The starting design was an 87-residue minibinder against a DUF2110 family protein from the TACK group, possibly a single domain of it.

Target: MDDKLTDQEVRIIVSKCVRKDAAVLDEISEREKVILYADSLDDLRNLLSSSGVKIISEHPLVKGIVVSGEREKILRLILNDIVKEFDLVRSVRGVEHGGGERSC

Starting design: SLLYLLKYAEKIFEKYPSPEQREKGEKLIEKKVLEILKEKGIKEENIEILFINPPEGRYPQLYVVIFFLDKDGKENRVIFFFPRKKQ

Modelled complex:
């Protein structure tokens, strides 16, 4: 599926980025985890249930859900009005000190 | 102990408060988490650490989430939070 974004879609995504940094757009990938923030956790949960992304953890105190999945699906979720903000979540699995694989 | 990690994380984020220093602080916390869990016999491939930095308007504290499989193969989730420091 072609996931080309219009200029307006790019502006929306960047405006929802907690870091306010357009470079984050290029960092969204299947290897990265993203936290999606909403005003309603129930609405966010319902949105995610049919989205095809993996729910990693829910964080009710911040009304956010950490997900992973295809870049195109993550971007479409971020464009949805239910998602108010998002951020990349630095995730570490395995040994960075002994083998050199890095997250991000 | 894992409680020690909270105090360690607070000191690290106090020492590295800026956005450009944040990754260095997270790597130090990561190293400490891995050292402690490895001492308890937890395999590194069974450990996952998430650094969650909510917008200040949503929550006044930062999160570190540690997932691991214990020696019995059971999933464990530990959440640490700590106050933000102003620069």
């Amino acid at each position: 599926m072609d996931d080309k974004l219009t200029d307006q879609e790019v502006r929306i995504i960047v405006s929802k980025c907690v870091r306010k940094d357009a470079a984050v757009l290029d960092e969204i990938s299947e290897r990265e985890k993203v936290i999606l923030y909403a005003d309603s956790l129930d609405d966010l949960r319902n949105l995610l249930s049919s989205s095809g992304v993996k729910i990693i953890s829910e964080h009710p105190l911040v009304k956010g859900i950490v997900v992973s999945g295809e870049r195109e699906k993550i971007l479409r979720l971020i464009l949805n009005d239910i998602v108010k903000e998002f951020d990349l979540v630095r995730s570490v699995r395995g040994v960075e000190h002994g083998g050199g694989e890095r997250s991000c | 102990s894992l409680l020690y990690l909270l105090k360690y994380a607070e000191k690290i984020f106090e020492k590295y408060p800026s956005p450009e220093q944040r990754e260095k602080g997270e790597k130090l916390i990561e190293k400490k988490v891995l050292e402690i869990l490895k001492e308890k016999g937890i395999k590194e491939e069974n450990i996952e650490i998430l650094f969650i930095n909510p917008p200040e308007g949503r929550y006044p504290q930062l999160y570190v989430v540690i997932f691991f499989l214990d020696k019995d193969g059971k999933e464990n989730r530990v959440i640490f939070f700590f106050p933000r420091k102003k620069q």

All structures and changes in binding were computed, and none was checked by experiment.

The binder's first strand paired with the target's strand at Arg90 and Val92, while the following loop lay over the target's Tyr37 and Val62 and reached Asp39 and Glu85. Below, every change is in the binder, and residues in three-letter form are the target's unless marked otherwise. Each mutant was built on and compared with the baseline, the best design up to then.

## Mutant 1

Glutamate 45, a loop residue grazing Arg93, was changed to arginine. The mutant ranked about level with the starting design, which remained the baseline. A new salt bridge to Glu96 brought no evident benefit.

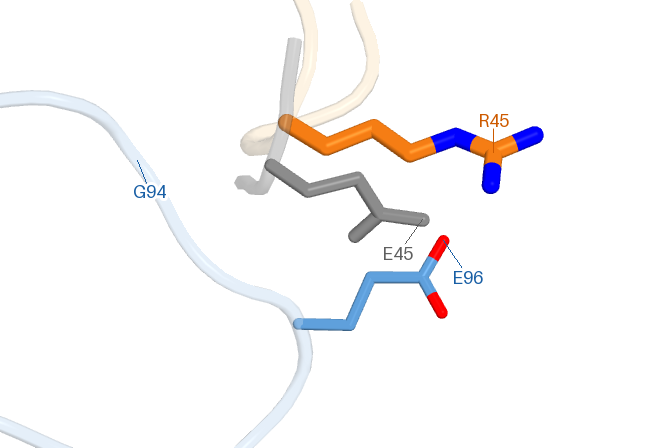
Glutamate 45 to arginine near Gly94 and Glu96, with the old side chain gray, the new one orange and target residues blue. In every panel, a dashed line is a polar contact in that particular model; some don't hold up in repeat predictions, and the text doesn't count them.

## Mutant 2

The changes were proline 17 to valine, in a loop without lasting target contact, and phenylalanine 67 to arginine, on the second strand at the fringe of Ser57. Predicted affinity increased, and this became the baseline. The valine made no lasting contact and the arginine only brushed Ile56, so the contacts did not explain the gain.

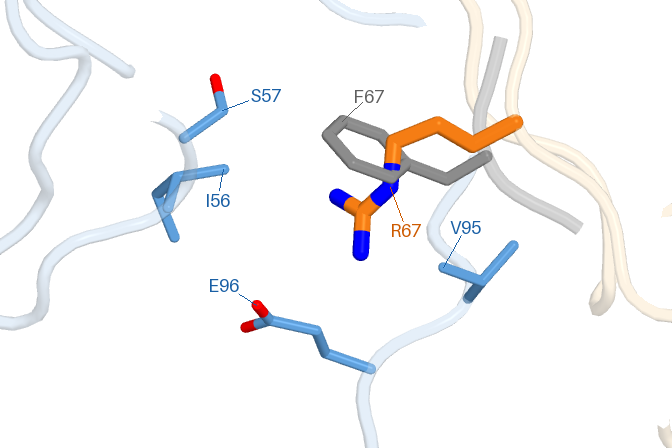
Phenylalanine 67 to arginine, with Ile56, Ser57, Val95 and Glu96.

## Mutant 3

Phenylalanine 51 to glutamine was paired with arginine 58 to glutamate. The phenylalanine lay against Arg90 and shared a backbone hydrogen bond with it; the arginine rested on Tyr37, bonded to the Ala38 backbone and formed salt bridges with Asp39 and Glu85. The mutant ranked far worse and could not be placed reliably. Glutamate would probably be repelled by those acids, though losing the aromatic ring may also have mattered.

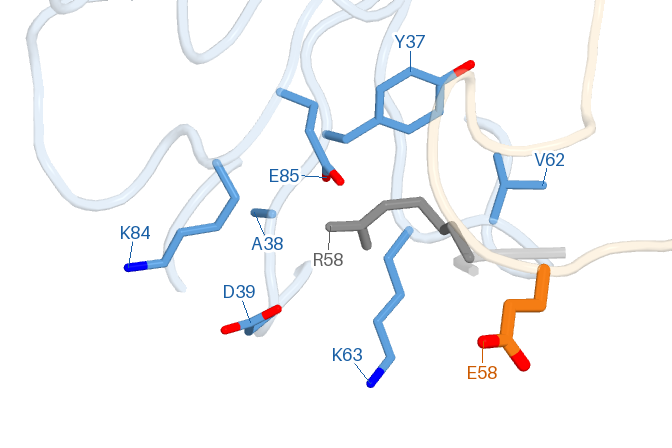
Arginine 58 to glutamate, overlaid on the earlier pose near Tyr37, Asp39 and Glu85.

## Mutant 4

This mutant combined asparagine 46 to aspartate, isoleucine 49 to valine, glycine 57 to aspartate and arginine 77 to glutamate. Only the isoleucine had engaged the target, through a backbone bond with Val92. It was predicted to bind more tightly and became the baseline. That bond persisted, and the binder's Ser1 and Tyr8 reached Gly94 and Val92, although its Glu30 lost a salt bridge to Arg90. No single change could be credited.

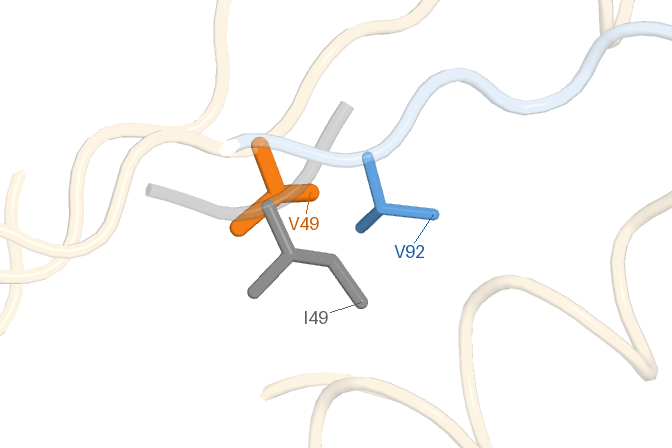
Isoleucine 49 to valine beside Val92.

## Mutant 5

Phenylalanine 51 to asparagine, against Arg90, came with asparagine 53 to alanine, at the edge of Val18, Tyr37 and Asp87. The mutant ranked far worse, with an uncertain pose. A small polar side chain plausibly could not replace a ring lying along the arginine, but the alanine was not tested separately.

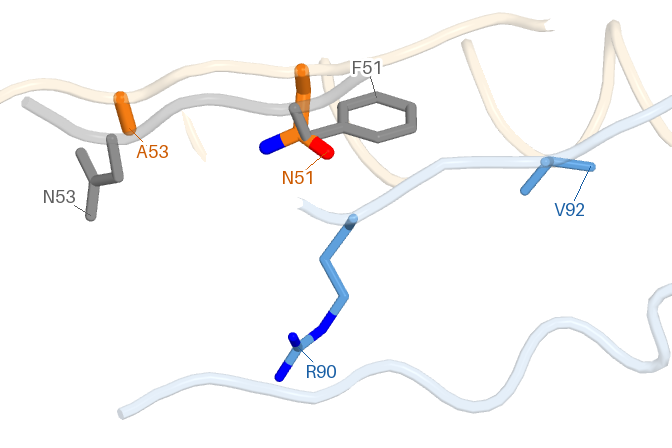
Phenylalanine 51 to asparagine and asparagine 53 to alanine, with Arg90 and Val92.

## Mutant 6

In the first helix, leucine 2 to phenylalanine and leucine 5 to glutamine replaced residues skimming Gly94 and resting on Val92, respectively. Glutamate 45 to arginine altered a contact with Val95, and glutamate 48 to methionine replaced Lys33's salt-bridge partner. Predicted affinity was essentially unchanged. The phenylalanine covered Val92 to Gly94, but the glutamine made little contact and the salt bridge disappeared, so gains and losses may have cancelled.

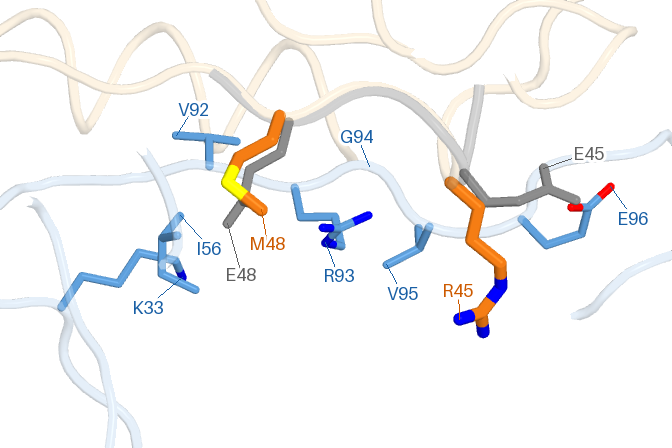
Glutamate 48 to methionine and glutamate 45 to arginine, with Lys33, Arg93 and Val95.

## Mutant 7

Glutamate 44 to leucine and asparagine 53 to glutamate changed loop residues lightly touching Gly94 and Val95, and Val18, Tyr37 and Asp87, respectively. The ranking hardly moved. The leucine settled against Gly94 while position 53 stayed peripheral, suggesting some tolerance at both sites.

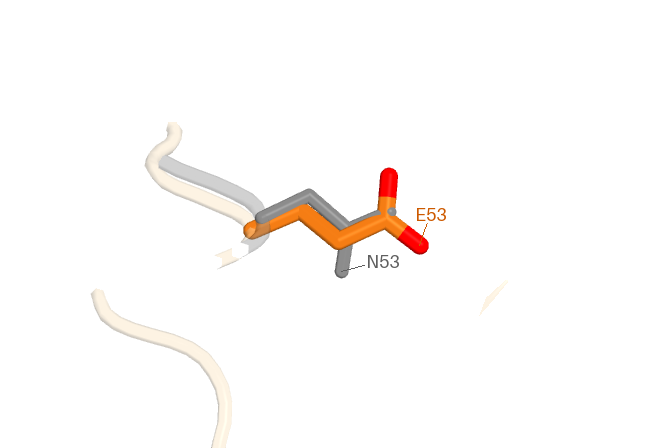
Asparagine 53 to glutamate, with no target residue near enough to draw.

## Mutant 8

Tyrosine 8, against Ser91 and Val92, was changed to phenylalanine, and proline 54, against Tyr37 and Val62, to tyrosine. Predicted affinity decreased sharply, and no dependable pose emerged. Replacing a compact, rigid proline with a bulky ring may have disturbed the loop, although the lost hydroxyl could have contributed.

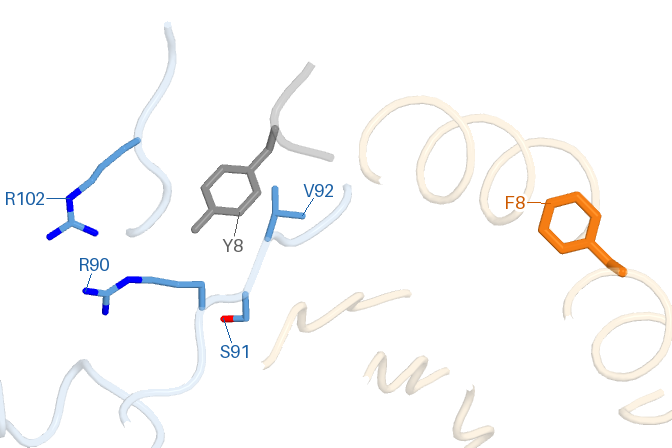
Tyrosine 8 to phenylalanine, overlaid on the earlier pose near Arg90, Ser91 and Val92.

## Mutant 9

Glutamate 45 to arginine was tried alone again, with the glutamate now lying against Val95. The mutant ranked alongside the baseline. Its backbone bonded to Arg93, but the binder's Ser1 lost its bond to Gly94, perhaps an even trade.

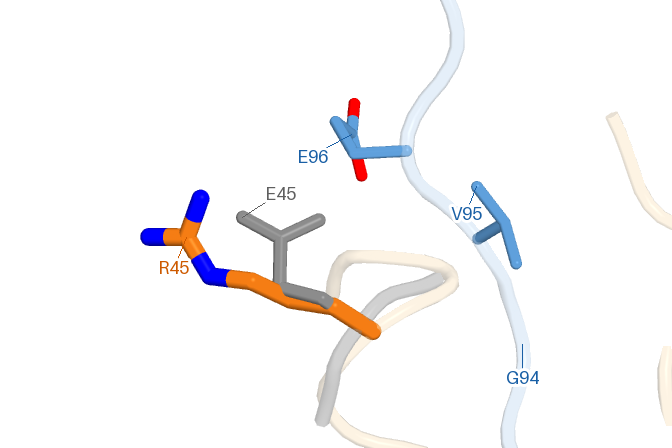
Glutamate 45 to arginine, with Gly94, Val95 and Glu96.

## Mutant 10

Alanine 9 to valine changed a helix residue with no persistent target contact, and valine 49 to isoleucine restored the original residue opposite Val92. The mutant ranked better and became the baseline. The binder's Leu5 gained contact with Arg93 and Gly94, and its Glu48 formed a salt bridge with Arg93. The larger side chains may have helped seat the helix and strand together.

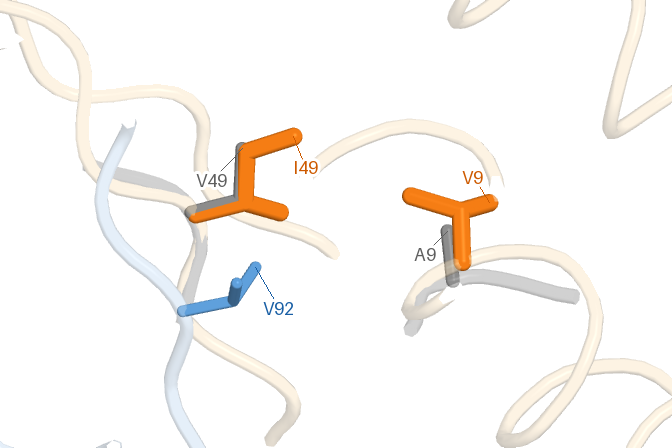
Valine 49 to isoleucine and alanine 9 to valine, with Val92.

## Mutant 11

Glutamate 45, whose backbone now bonded to Arg93, was changed to methionine. Tighter binding was predicted, making this the baseline. Methionine kept the bond and lay against Glu96, while the binder's Tyr4 reached Val95. A long, uncharged side chain probably fitted beside the acidic Glu96 better than another acid did.

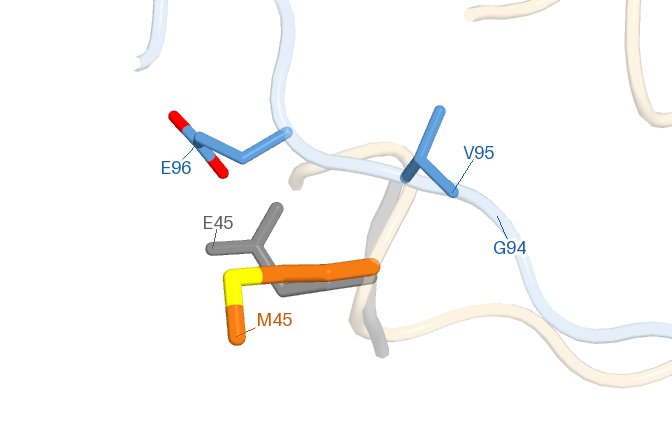
Glutamate 45 to methionine, with Gly94, Val95 and Glu96.

## Mutant 12

Methionine 45 to arginine, beside Arg93 and Glu96, accompanied asparagine 76 to glycine, a third-strand position without stable target contact. Predicted affinity stayed about the same. Arginine retained methionine's contacts and added a salt bridge to Glu96, which may be worth little if exposed to water.

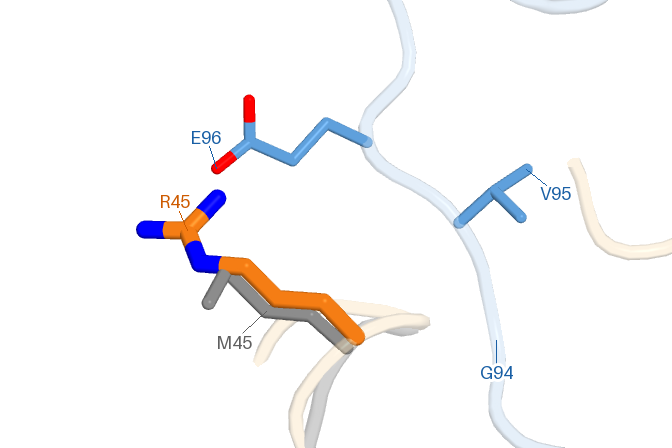
Methionine 45 to arginine, with Gly94, Val95 and Glu96.

## Mutant 13

Isoleucine 49 to valine, opposite Val92, was combined with isoleucine 79 to glutamate, on the margin of His59. The mutant ranked worse. Both positions kept their contacts, but the binder's Tyr4 lost Val95 and its Leu5 lost Arg93 and Gly94, suggesting that the first helix had shifted.

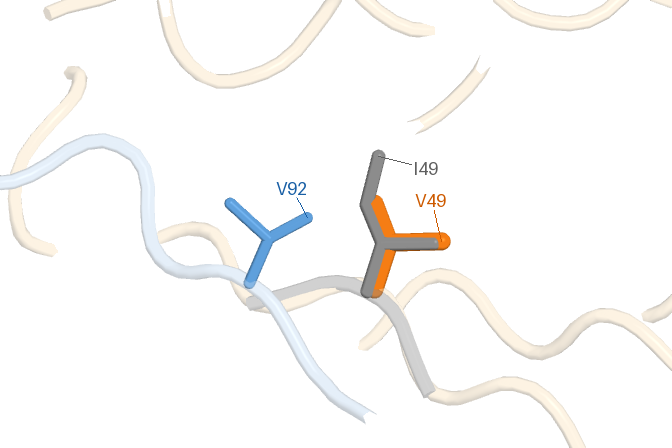
Isoleucine 49 to valine, with Val92.

## Mutant 14

Isoleucine 49 to valine was next paired with lysine 7 to leucine, a helix position lacking regular target contact. Weaker binding was predicted. The backbone bond with Val92 survived, but helix contacts with Val95 and Arg93 were again lost. This repetition suggested that isoleucine supported the helix, although valine was never tested alone and had been part of the improved mutant 4.

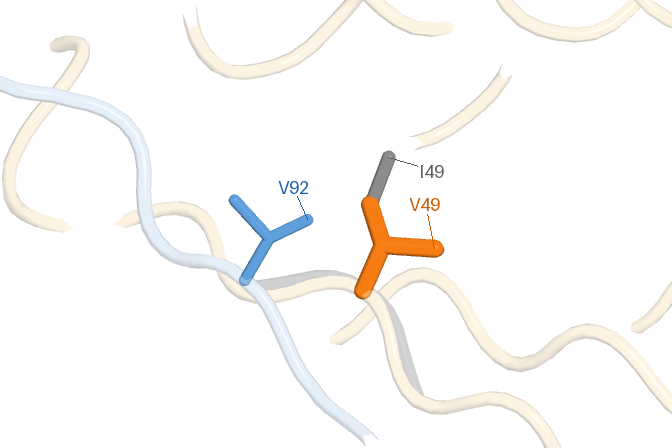
Isoleucine 49 to valine next to Val92.

## Mutant 15

The changes were tyrosine 4 to arginine, against Val92 and Val95; glutamate 44 to alanine, near Gly94 and Val95; phenylalanine 51 to tyrosine, against Arg90; and arginine 58 to lysine, between Asp39 and Glu85. The mutant ranked far worse, and its position was unresolved. Lysine keeps the charge but offers fewer hydrogen bonds, and arginine may suit the valines poorly; the effects could not be separated.

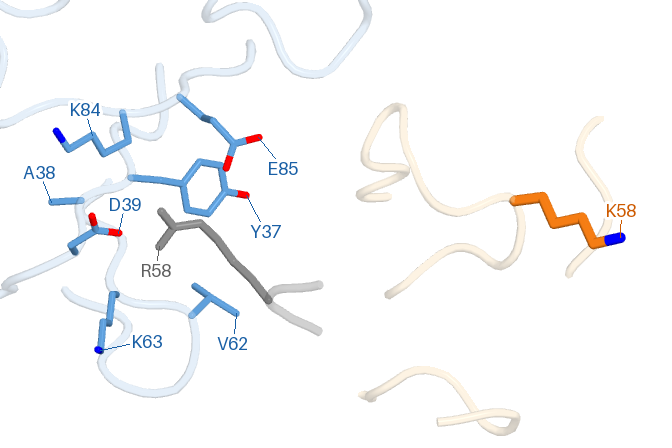
Arginine 58 to lysine, overlaid on the earlier pose near Tyr37, Asp39 and Glu85.

## Mutant 16

Glutamate 44 to phenylalanine, at the edge of Gly94 and Val95, came with leucine 50 to lysine, against Lys33 and Val89. Predicted affinity decreased greatly. The phenylalanine met Gly94 and Val95, and the lysine left Lys33 and bonded to Ser57, while several first-helix contacts vanished. A positive charge near Lys33 was plausibly unfavorable, though the new ring may also have displaced the helix.

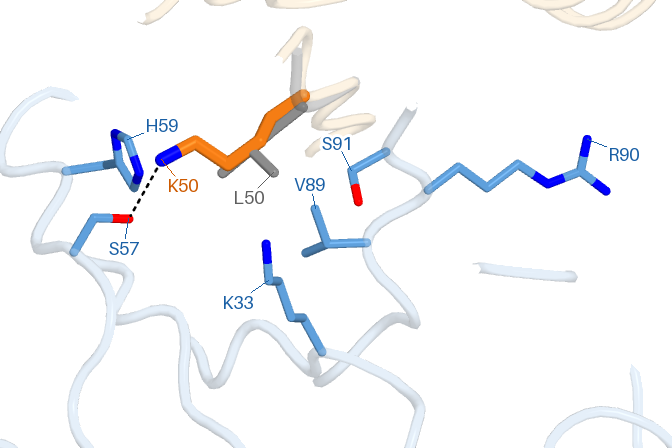
Leucine 50 to lysine, with Lys33, Ser57 and Val89.

## Mutant 17

Leucine 5 to tryptophan, glutamate 44 to tyrosine and methionine 45 to leucine all altered residues along the stretch from Val92 to Glu96. Arginine 67 to glutamate replaced a side chain now bonded to the Ile56 backbone. The mutant was predicted to bind far more weakly, with no trustworthy pose. Crowding by the two rings or loss of that bond could have been responsible.

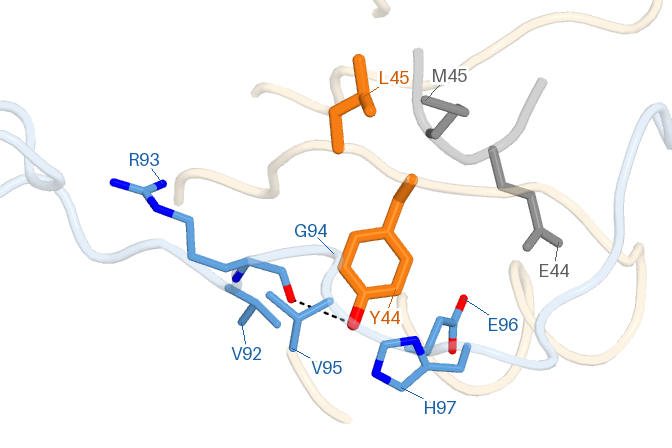
Methionine 45 to leucine and glutamate 44 to tyrosine, with Val92 through His97.

## Mutant 18

Serine 1 to tyrosine and isoleucine 49 to glutamate changed backbone partners of Val95 and Val92. Leucine 50 to glycine altered the contact with Lys33 and Val89, and tyrosine 59 to phenylalanine that with Leu61 and Val62. The mutant ranked far worse and could not be docked with confidence. Losing two adjacent hydrophobic side chains may have destabilized the pairing strand.

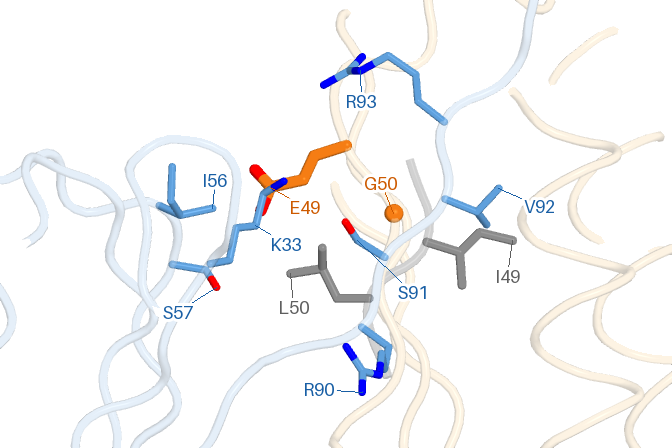
Isoleucine 49 to glutamate and leucine 50 to glycine, overlaid on the earlier pose near Lys33 and Val92.

## Mutant 19

Lysine 43 to valine and glutamate 44 to valine changed residues skirting Gly94 to Glu96. Proline 54 to methionine and arginine 58 to isoleucine replaced residues on Tyr37. Predicted affinity decreased steeply, and the pose was unreliable. Isoleucine cannot form salt bridges with Asp39 and Glu85, a likely cost, and the loop may also have lost rigidity.

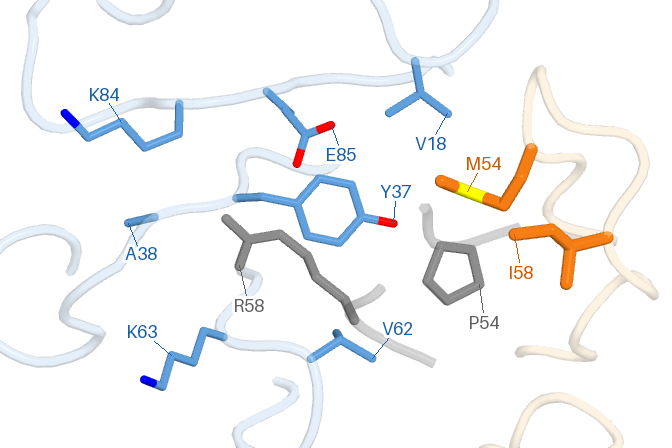
Arginine 58 to isoleucine and proline 54 to methionine, overlaid on the earlier pose near Tyr37, Val62 and Glu85.

## The final design and the target's preferences

Mutant 11 was the best design, ranking far better than the start with a confidently predicted interface. It carried alanine 9 to valine, proline 17 to valine, glutamate 45 to methionine, asparagine 46 to aspartate, glycine 57 to aspartate, phenylalanine 67 to arginine and arginine 77 to glutamate.

Final design: SLLYLLKYVEKIFEKYVSPEQREKGEKLIEKKVLEILKEKGIKEMDIEILFINPPEDRYPQLYVVIRFLDKDGKENEVIFFFPRKKQ

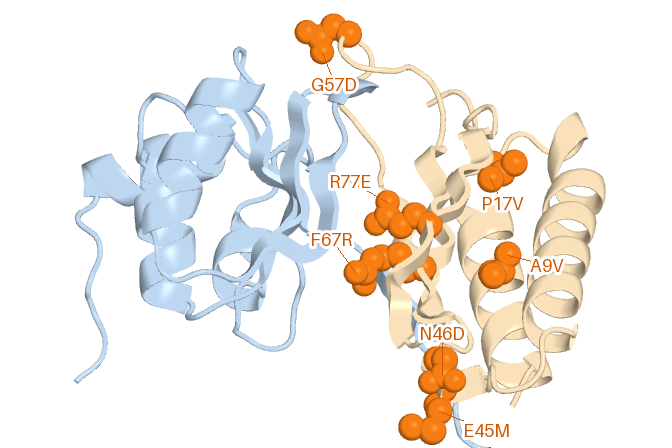
The final complex, with the target pale blue, the binder pale orange and side chains differing from the start as orange spheres.

The predictions favored a binder strand paired through positions 47, 49 and 51 with the target's Gly94, Val92 and Arg90. Its preferred side chains were isoleucine at 49, leucine at 50 against Val89 and phenylalanine at 51 along Arg90. Beside it, the binder's Tyr4, Leu5 and Tyr8 covered Val92, and methionine at 45 outranked glutamate near Glu96, where arginine showed no clear advantage.

In the loop, the predictions favored a compact proline at 54 against Tyr37 and Val62, and arginine at 58 reaching Asp39 and Glu85. Every mutant altering position 50, 51, 54 or 58 ranked far worse, though always with other changes present. The predictions therefore argued against polar residues or glycine at 50, replacing the phenylalanine at 51, added bulk at 54, and losing the arginine at 58.